The starting design is a helical minibinder of 94 residues, modelled against an HTH merR-type domain-containing protein from Stappiaceae.

Target sequence: MNDTLKKKLRFSDIVYGAGATPKAVRNWMQRKQIRLTTFETDGWREFNLLDVLLLALIRRMVDHGVSVEEASDIANVVVVGHGVAFNDQATAYRNLVRFSGQNLILWRSIADWKFQVLDLAKTEANDLPPCFVCLSLEEISASAIERAVIGSEGERLDDERQIAAALEKLIITIKDATPDRNDS

Starting binder: SERRDKIIDNLEDRIDEALEKAESDEDIAEIIFLKLILTILKGGDVADELIDLVEQNDIEAMIDYLAENVDEIIKDNKIDKSTIKFLIFLLSLI

In silico complex, binder last:
């Protein structure tokens, strides 16, 4: 079982991953404007990869004029879901898998921001607002997590080696998940 | 073709149903694999052999097909490599 989602991250890791400034994030947390999954272990605050994803989406929405509080509410619905606790990682996992290839669209109504997660390529123009911000969930997530885990000086494989390595890992994982066939 | 489009639609429906029922990391890994197959099928240059395997729902044969054809998949400009990288990332979370 891979413990990557349970990886302990420091404040600096999630800020770097999200592309945010430390001062802004400290202010948001101190003023209780954002909601992260937050674990406190032995009196220390430890963050995880879900916190990186939440913060990355919040930063991008705030850059486009969404209030910090609205951005936090939207990010939590998108990443974690309604009422999901940090220790329900399987549900967060399903949300990430479900949203691969999808976009978060945001648009401003009279009173507040509206949002929807959808596959833009399969959505009729008549079903879209006339003007909206479009955020790639997969690109934002992958970049934020990679930055938080590897850091700016980590080595990156080229696409060919990365794909080959992933196929090998996937083959092993799926074979472990399926019943063995008898060889006579 | 219409055959490929039908198989793509059926696979998308299957993935959606599997996501609703998933309980284990192994369930999620299979879904990630099916999404990988879907991404390759949408690229358009995949041999009829893969289409046959998907229609037959032969998971082990699809795995063998991918392992044998990694180089062709990597070189195919029409396959969405960004999505494949994200699926690889999701697998690393397991």
């Amino acid at each position: 079982m891979n413990d990557t989602l349970k990886k302990k991250l420091r404040f600096s890791d999630i800020v770097y991953g999200a592309g945010a400034t430390p001062k802004a994030v400290r202010n948001w947390m101190q003023r209780k404007q954002i909601r992260l999954t937050t674990f406190e272990t032995d009196g220390w605050r430890e963050f995880n990869l879900l916190d990186v994803l939440l913060l990355a989406l919040i930063r991008r929405m705030v850059d486009h004029g969404v209030s910090v509080e609205e951005a936090s509410d939207i990010a939590n619905v998108v990443v974690v879901g309604h009422g999901v606790a940090f220790n329900d990682q399987a549900t967060a996992y399903r949300n990430l898998v479900r949203f691969s290839g999808q976009n978060l669209i945001l648009w401003r109504s009279i009173a507040d921001w509206k949002f929807q997660v959808l596959d833009l390529a399969k959505t009729e123009a008549n079903d879209l607002p006339p003007c909206f911000v479009c955020l790639s969930l997969e690109e934002i997530s992958a970049s934020a997590i990679e930055r938080a885990v590897i850091g700016s000086e980590g080595e990156r494989l080229d696409d060919e080696r990365q794909i080959a390595a992933a196929l090998e890992k996937l083959i092993i994982t799926i074979k472990d998940a399926t019943p063995d066939r008898n060889d006579s | 073709s219409e055959r490929r489009d039908k198989i793509i639609d059926n696979l998308e429906d299957r993935i959606d149903e599997a996501l609703e029922k998933a309980e284990s990391d192994e369930d999620i890994a299979e879904i990630i694999f099916l999404k990988l197959i879907l991404t390759i099928l949408k690229g358009g240059d995949v041999a009829d052999e893969l289409i046959d395997l998907v229609e037959q729902n032969d998971i082990e044969a699809m795995i063998d097909y991918l392992a044998e054809n990694v180089d062709e998949i990597i070189k195919d400009n029409k396959i969405d490599k960004s999505t494949i990288k994200f699926l690889i990332f999701l697998l690393s979370l397991i």

The binder sits mainly on its second, fourth and fifth helices. They cover the target's Tyr93 to Ser100 stretch, the area around Glu138 and Ile145, and a largely nonpolar helical face from Ile163 to Ala177. All structures and binding effects described here are computed predictions, with no measurement behind them. Each mutant is made from, and compared with, the best design so far, called the incumbent.

L19I+I74V ranks level with the incumbent and is not kept. In the binder's first helix, Ile19 trades leucine's contact with target Val97 for Arg98, adding a backbone hydrogen bond. In the fourth helix, Val74 still meets target Glu160 and Ile163 and also reaches Ala164. Both sites seem to accept a similar aliphatic side chain.

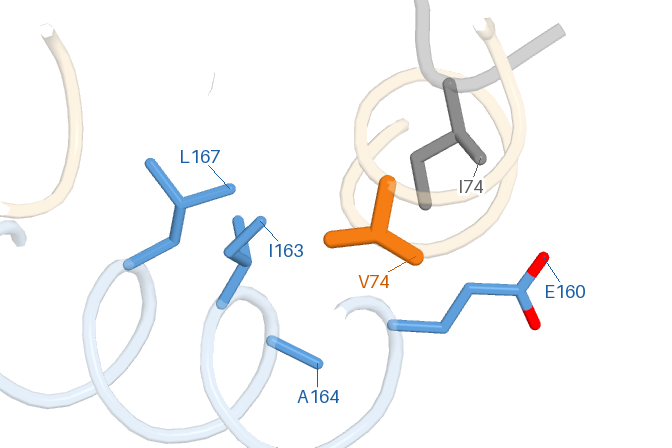
I74V near target Glu160, Ile163, Ala164 and Leu167, with the old side chain gray, the new one orange and target residues blue. Here and below, any dashes link polar atoms that lie close in one sampled model; a bond that most other predictions lack is treated as absent in the text.

E12S+I74V+F89M also leaves the ranking about unchanged. Serine at binder position 12 gives up the salt bridge to target Lys122, and Val74 now holds only target Glu160. In the fifth helix, the flexible Met89 keeps phenylalanine's contact with target Ile145 and adds Ala142. Either the salt bridge matters little or another edit offsets its loss.

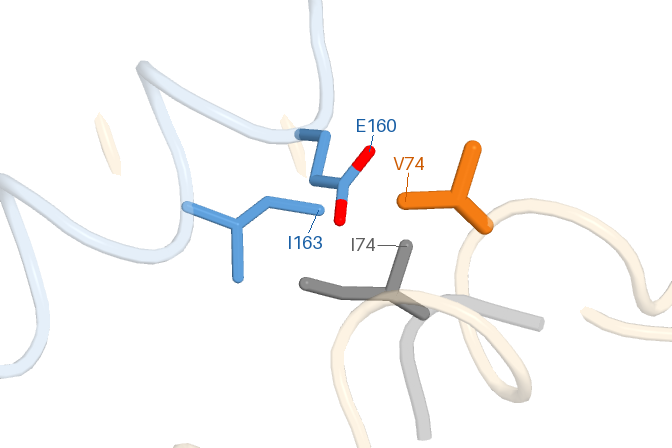
I74V beside target Glu160 and Ile163.

With E60M+L90T, the design again ranks about the same. Binder Met60, in the fourth helix, leans on target Lys175, where glutamate only grazed Arg181. Binder Leu90 lay against target Leu96 and Val97, with a backbone hydrogen bond to Tyr93, but the shorter, polar threonine hardly reaches that nonpolar patch. A gain and a loss may cancel.

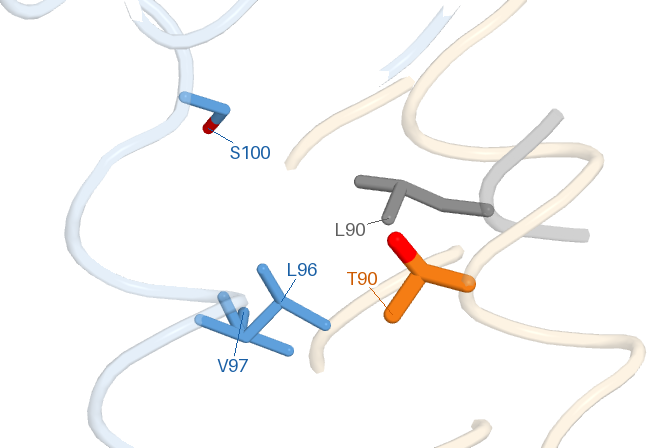
L90T with target Leu96, Val97 and Ser100.

I28V makes no real difference to the rank, so the starting design remains the incumbent. This second-helix binder residue rests against target Tyr93 as either isoleucine or valine, suggesting that the extra carbon is dispensable.

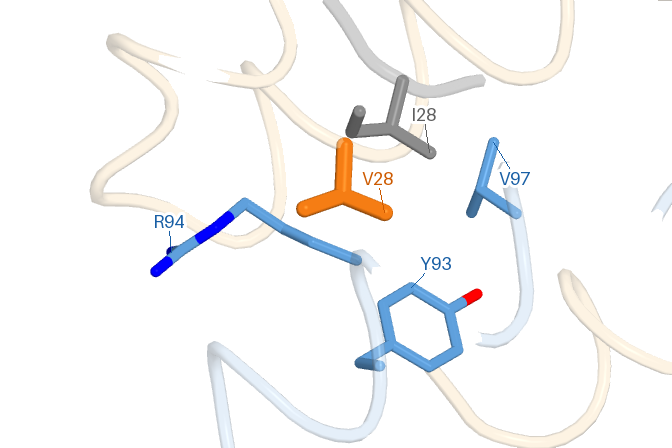
I28V with target Tyr93, Arg94 and Val97.

F33L ranks higher and becomes the incumbent. In the binder's second helix, Phe33 touched target Leu170 and Ile174, whereas leucine touches only Ile174. Elsewhere, binder Phe89 reaches target Glu146, and binder Lys42 no longer sits close to the like-charged target Lys122. The lone edit earns the credit, though its own contacts do not explain the gain. A smaller side chain may let the helices settle together more comfortably.

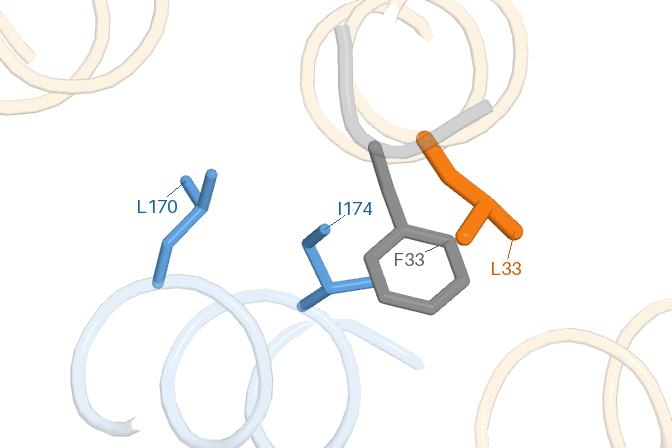
F33L next to target Leu170 and Ile174.

L33V+T83L+I84V ranks lower and is dropped. Binder Val33 still reaches target Ile174. In the fifth helix, Leu83 spreads over target Ser100, Gly101 and Glu138, but cannot make threonine's hydrogen bond to that glutamate. Binder Val84 loses isoleucine's faint contact with target Ile163 and Leu167. Placing a nonpolar group against a carboxylate is a plausible cost, although any of the edits could contribute.

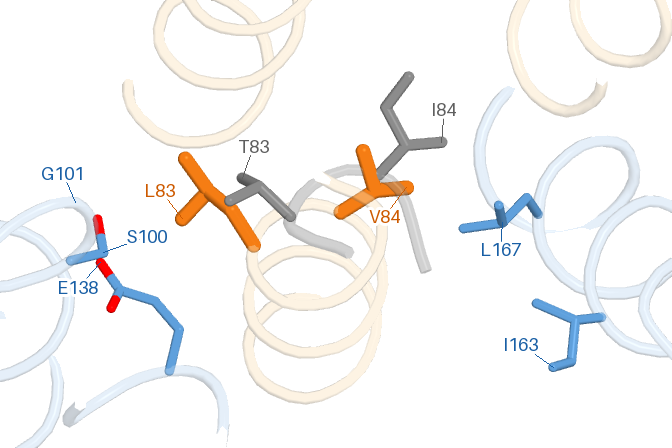
T83L and I84V with target Ser100, Gly101, Glu138, Ile163 and Leu167.

F86Y+L90F also ranks lower. Binder Phe86, in the fifth helix, nestled among target Leu96, Phe99, Ser100, Glu138 and Ala142. Tyrosine instead hydrogen-bonds to the Leu96 backbone and lies against Ser141. One turn along, the bulkier binder Phe90 keeps target Leu96 but exchanges Val97 for Ile145. Enlarging both neighbours may spoil a close fit that the new hydrogen bond cannot make up for.

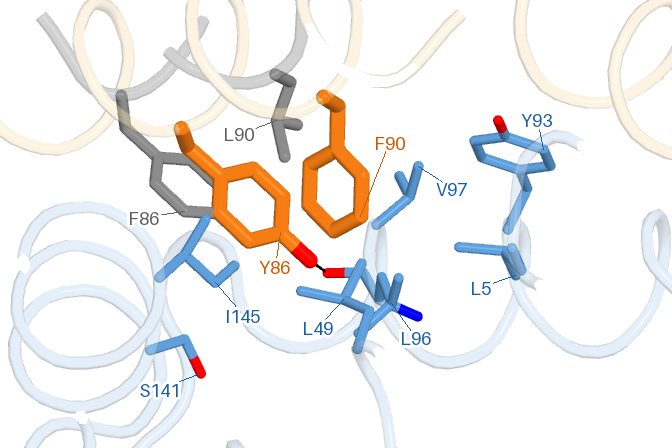
F86Y and L90F among target residues including Leu96, Val97, Ser141 and Ile145.

I32V+F89A ties with the incumbent, which stays. Binder position 32, in the second helix, shifts from target Leu170 to Ile174. Binder Phe89 spanned target Ala142, Ile145, Glu146 and Ile150, and alanine retains only Ile145. Losing the ring costs surprisingly little, perhaps because binder Ala29, Lys81 and Leu87 pick up contacts with target Ala177, Ile163 and Leu170, respectively.

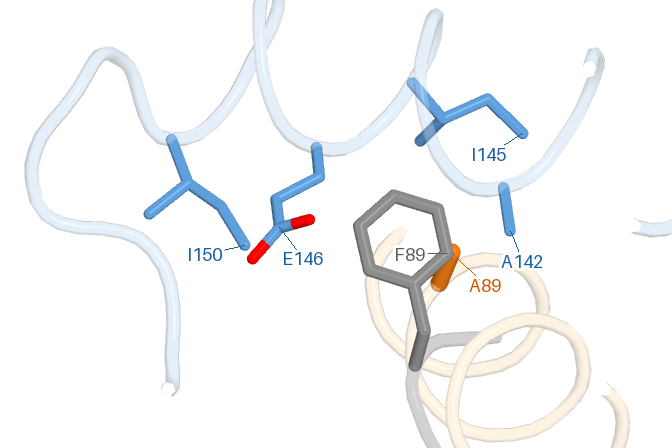
F89A with target Ala142, Ile145, Glu146 and Ile150.

I84M+F86L+L93F ranks far lower. The complex cannot be placed reliably, so there are no new contacts to interpret. All the edits lie in the binder's fifth helix, where Ile84 and Leu93 only brushed the target while Phe86 was well enclosed by target Leu96, Phe99 and their neighbours. Removing that ring is the natural suspect, but it is not isolated here.

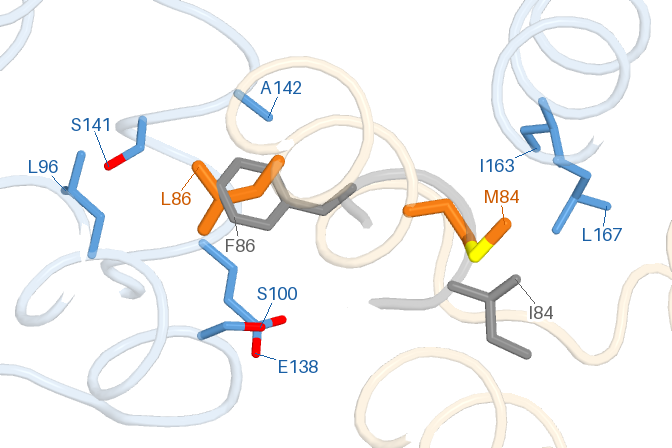
F86L and I84M with target residues including Leu96, Ser100, Glu138, Ile163 and Leu167.

I28V+A29T+K85I ranks higher, and all three edits are carried forward. Binder Val28 stays on target Tyr93, while Thr29 makes proper contact with target Ile174 and Ala177, which alanine scarcely reached. Binder Lys85 lay along target Leu157 and Ile163, hydrogen-bonded to the Leu157 backbone; isoleucine sits against Ala142 and Glu146 instead. Binder Lys81 also gains a salt bridge to target Glu146. Since I28V alone was neutral earlier, the branched side chains at 29 and 85 are the likelier contributors, though their effects cannot be separated.

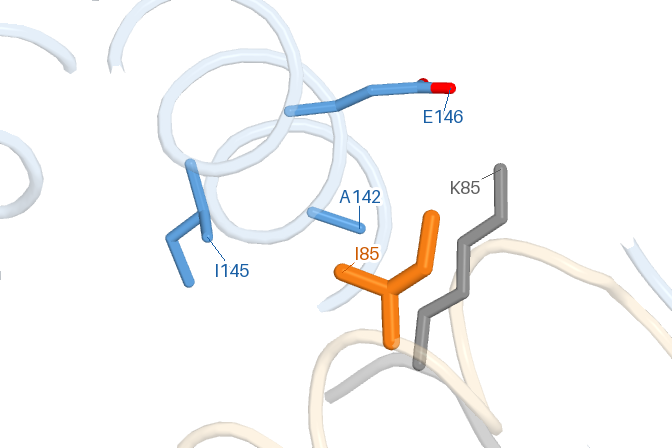
K85I with target Ala142, Ile145 and Glu146, the old binder superimposed on the new pose.

I63V+F86A falls far lower in the ranking. In the binder's fourth helix, Val63 keeps target Lys175 but loses isoleucine's contacts with Ile174 and Thr178. Binder Ala86 only skims target Glu138, vacating the ring's place against Phe99, Ser100 and Ser141. The neighbouring binder Ser82 and Thr83 also lose packing against target Glu139 and Glu138. Both edits remove nonpolar bulk, probably leaving gaps.

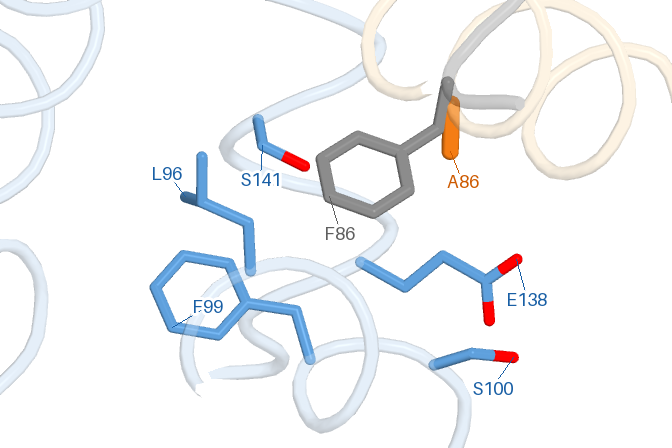
F86A with target Leu96, Phe99, Ser100, Glu138 and Ser141.

E26Q+I31L+I84L ranks on a par with the incumbent and is not kept. In the binder's second helix, Gln26 meets target Pro179 as glutamate did, and Leu31 remains at the fringe of target Val97. Binder Leu84 keeps target Ala166 and Leu167 while swapping Leu170 for Ile163. These substitutions preserve size and most contacts, which fits the flat result.

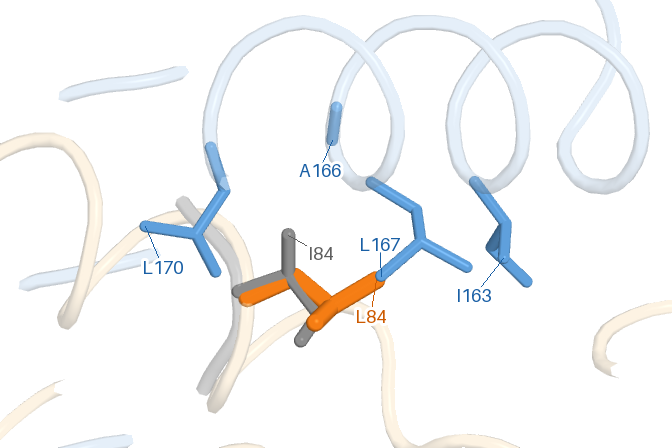
I84L with target Ile163, Ala166, Leu167 and Leu170.

F86R on its own ranks far lower. The binder's arginine still touches target Phe99 and hydrogen-bonds to Ser141, but loses the ring's contacts with Ser100 and Glu138, and forms no salt bridge with that glutamate. This isolates position 86 as important. Together with the tyrosine, leucine and alanine mutants, it suggests a site suited to both the shape and the nonpolar character of phenylalanine.

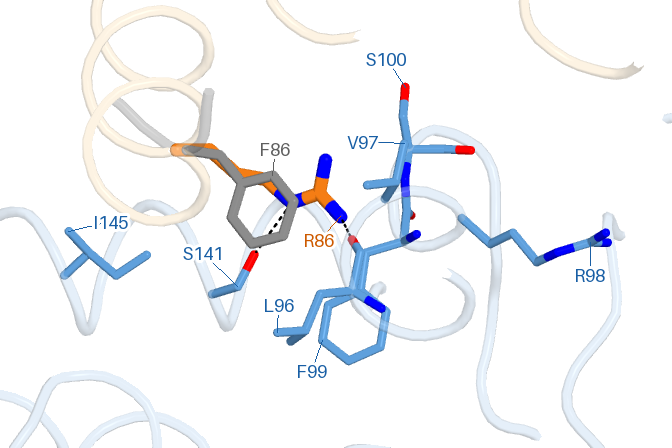
F86R among target residues including Leu96, Phe99, Ser100 and Ser141.

E20P+I31F+L36W likewise ranks far lower. Binder Pro20 grazes target Arg94 and Arg98, where glutamate had no lasting contact, and Phe31 loses the slight touch on target Val97. Binder Trp36 extends leucine's contacts with target Leu167 and Leu170 to Ile171 and Ile174. However, binder Leu66, Val70 and Ile84 all lose contacts with that same target helix. The large indole may wedge the surfaces apart, and proline may destabilize the binder's first helix.

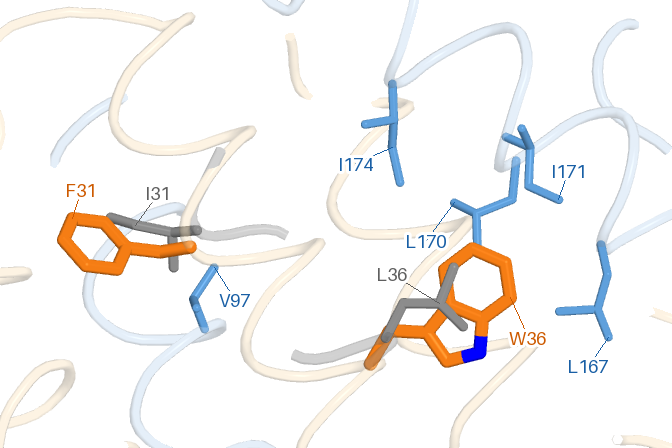
L36W and I31F with target Val97, Leu167, Leu170, Ile171 and Ile174.

I74V+L91M ranks higher and takes over as the incumbent. Binder position 74 moves from target Ala164 and Leu167 to Glu160, Ile163 and Ala164. In the fifth helix, the longer Met91 keeps leucine's contact with target Thr173 and reaches Ile174 too. Binder Lys35 also gains a hydrogen bond to the target's Ser100 backbone. Earlier mutants carrying I74V were neutral, which points toward methionine without isolating it.

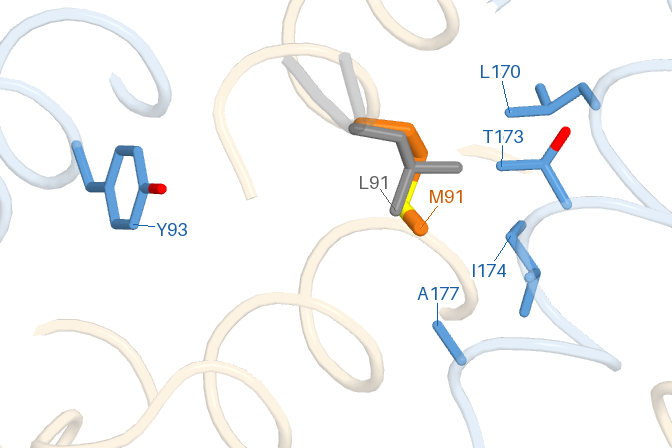
L91M with target Tyr93, Leu170, Thr173, Ile174 and Ala177.

K35L+V74I+T83K ranks far lower and is dropped. Binder Lys35, in the second helix, hydrogen-bonded to the backbone at target Val97 and Ser100; leucine cannot, and merely touches Ser100. Binder Ile74 returns to target Ala164 and Leu167, while nearby Val70 loses both. Binder Lys83 gains a salt bridge to target Glu138 and a hydrogen bond to Ser100, yet these do not rescue the mutant. The lost Lys35 bonds are a plausible cause, though not a proven one.

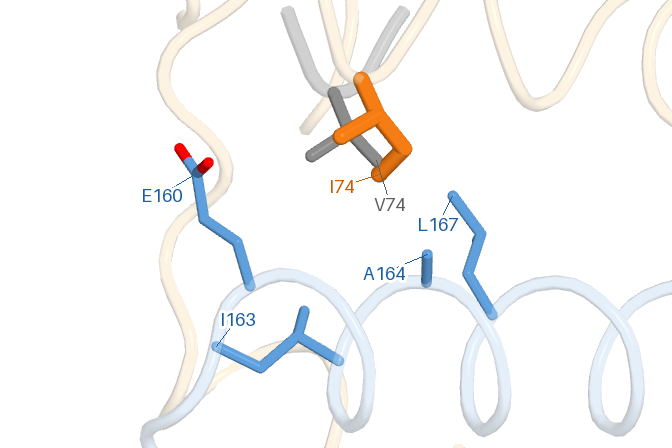
V74I with target Glu160, Ile163, Ala164 and Leu167.

The best design overall carries I28V+A29T+F33L+I74V+K85I+L91M. It ranks far higher than the start, and its interface is predicted with confidence.

Final binder: SERRDKIIDNLEDRIDEALEKAESDEDVTEIILLKLILTILKGGDVADELIDLVEQNDIEAMIDYLAENVDEIVKDNKIDKSTIIFLIFLMSLI

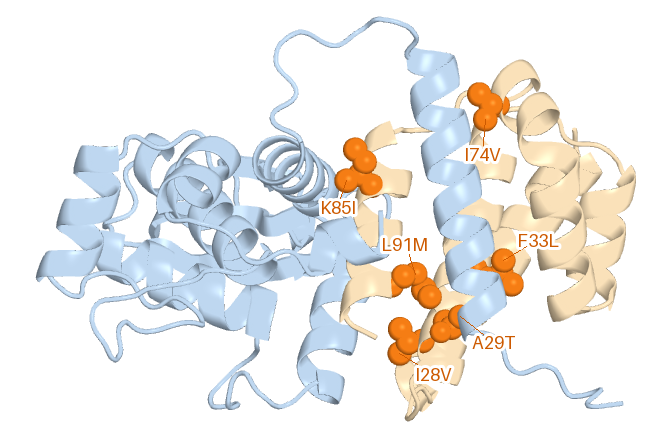
The final complex, with the target pale blue, the binder pale orange and side chains changed from the start as orange spheres.

Against this target, the predictions favor keeping binder Phe86 among target Leu96, Phe99, Glu138 and Ser141, since every mutant replacing it ranks lower. Along the target's Ile163 to Ala177 face, they favor moderately sized, mostly nonpolar side chains. Binder Leu33 has the clearest support, while Thr29, Leu36, Ile63, Val74 and Met91 are supported only through combined edits. The same caveat applies to binder Ile85 against target Ala142 and Glu146, and to the polar contacts from binder Lys35 to the target backbone and from Thr83 to target Glu138. Binder positions 12, 26, 28 and 89 appear more forgiving.

The predictions argue against shrinking or charging binder position 86 and, less directly, against large aromatics at 33 or 36 and proline in the first helix. For predicted binding, a close fit appears to matter more than an added hydrogen bond or a bigger side chain.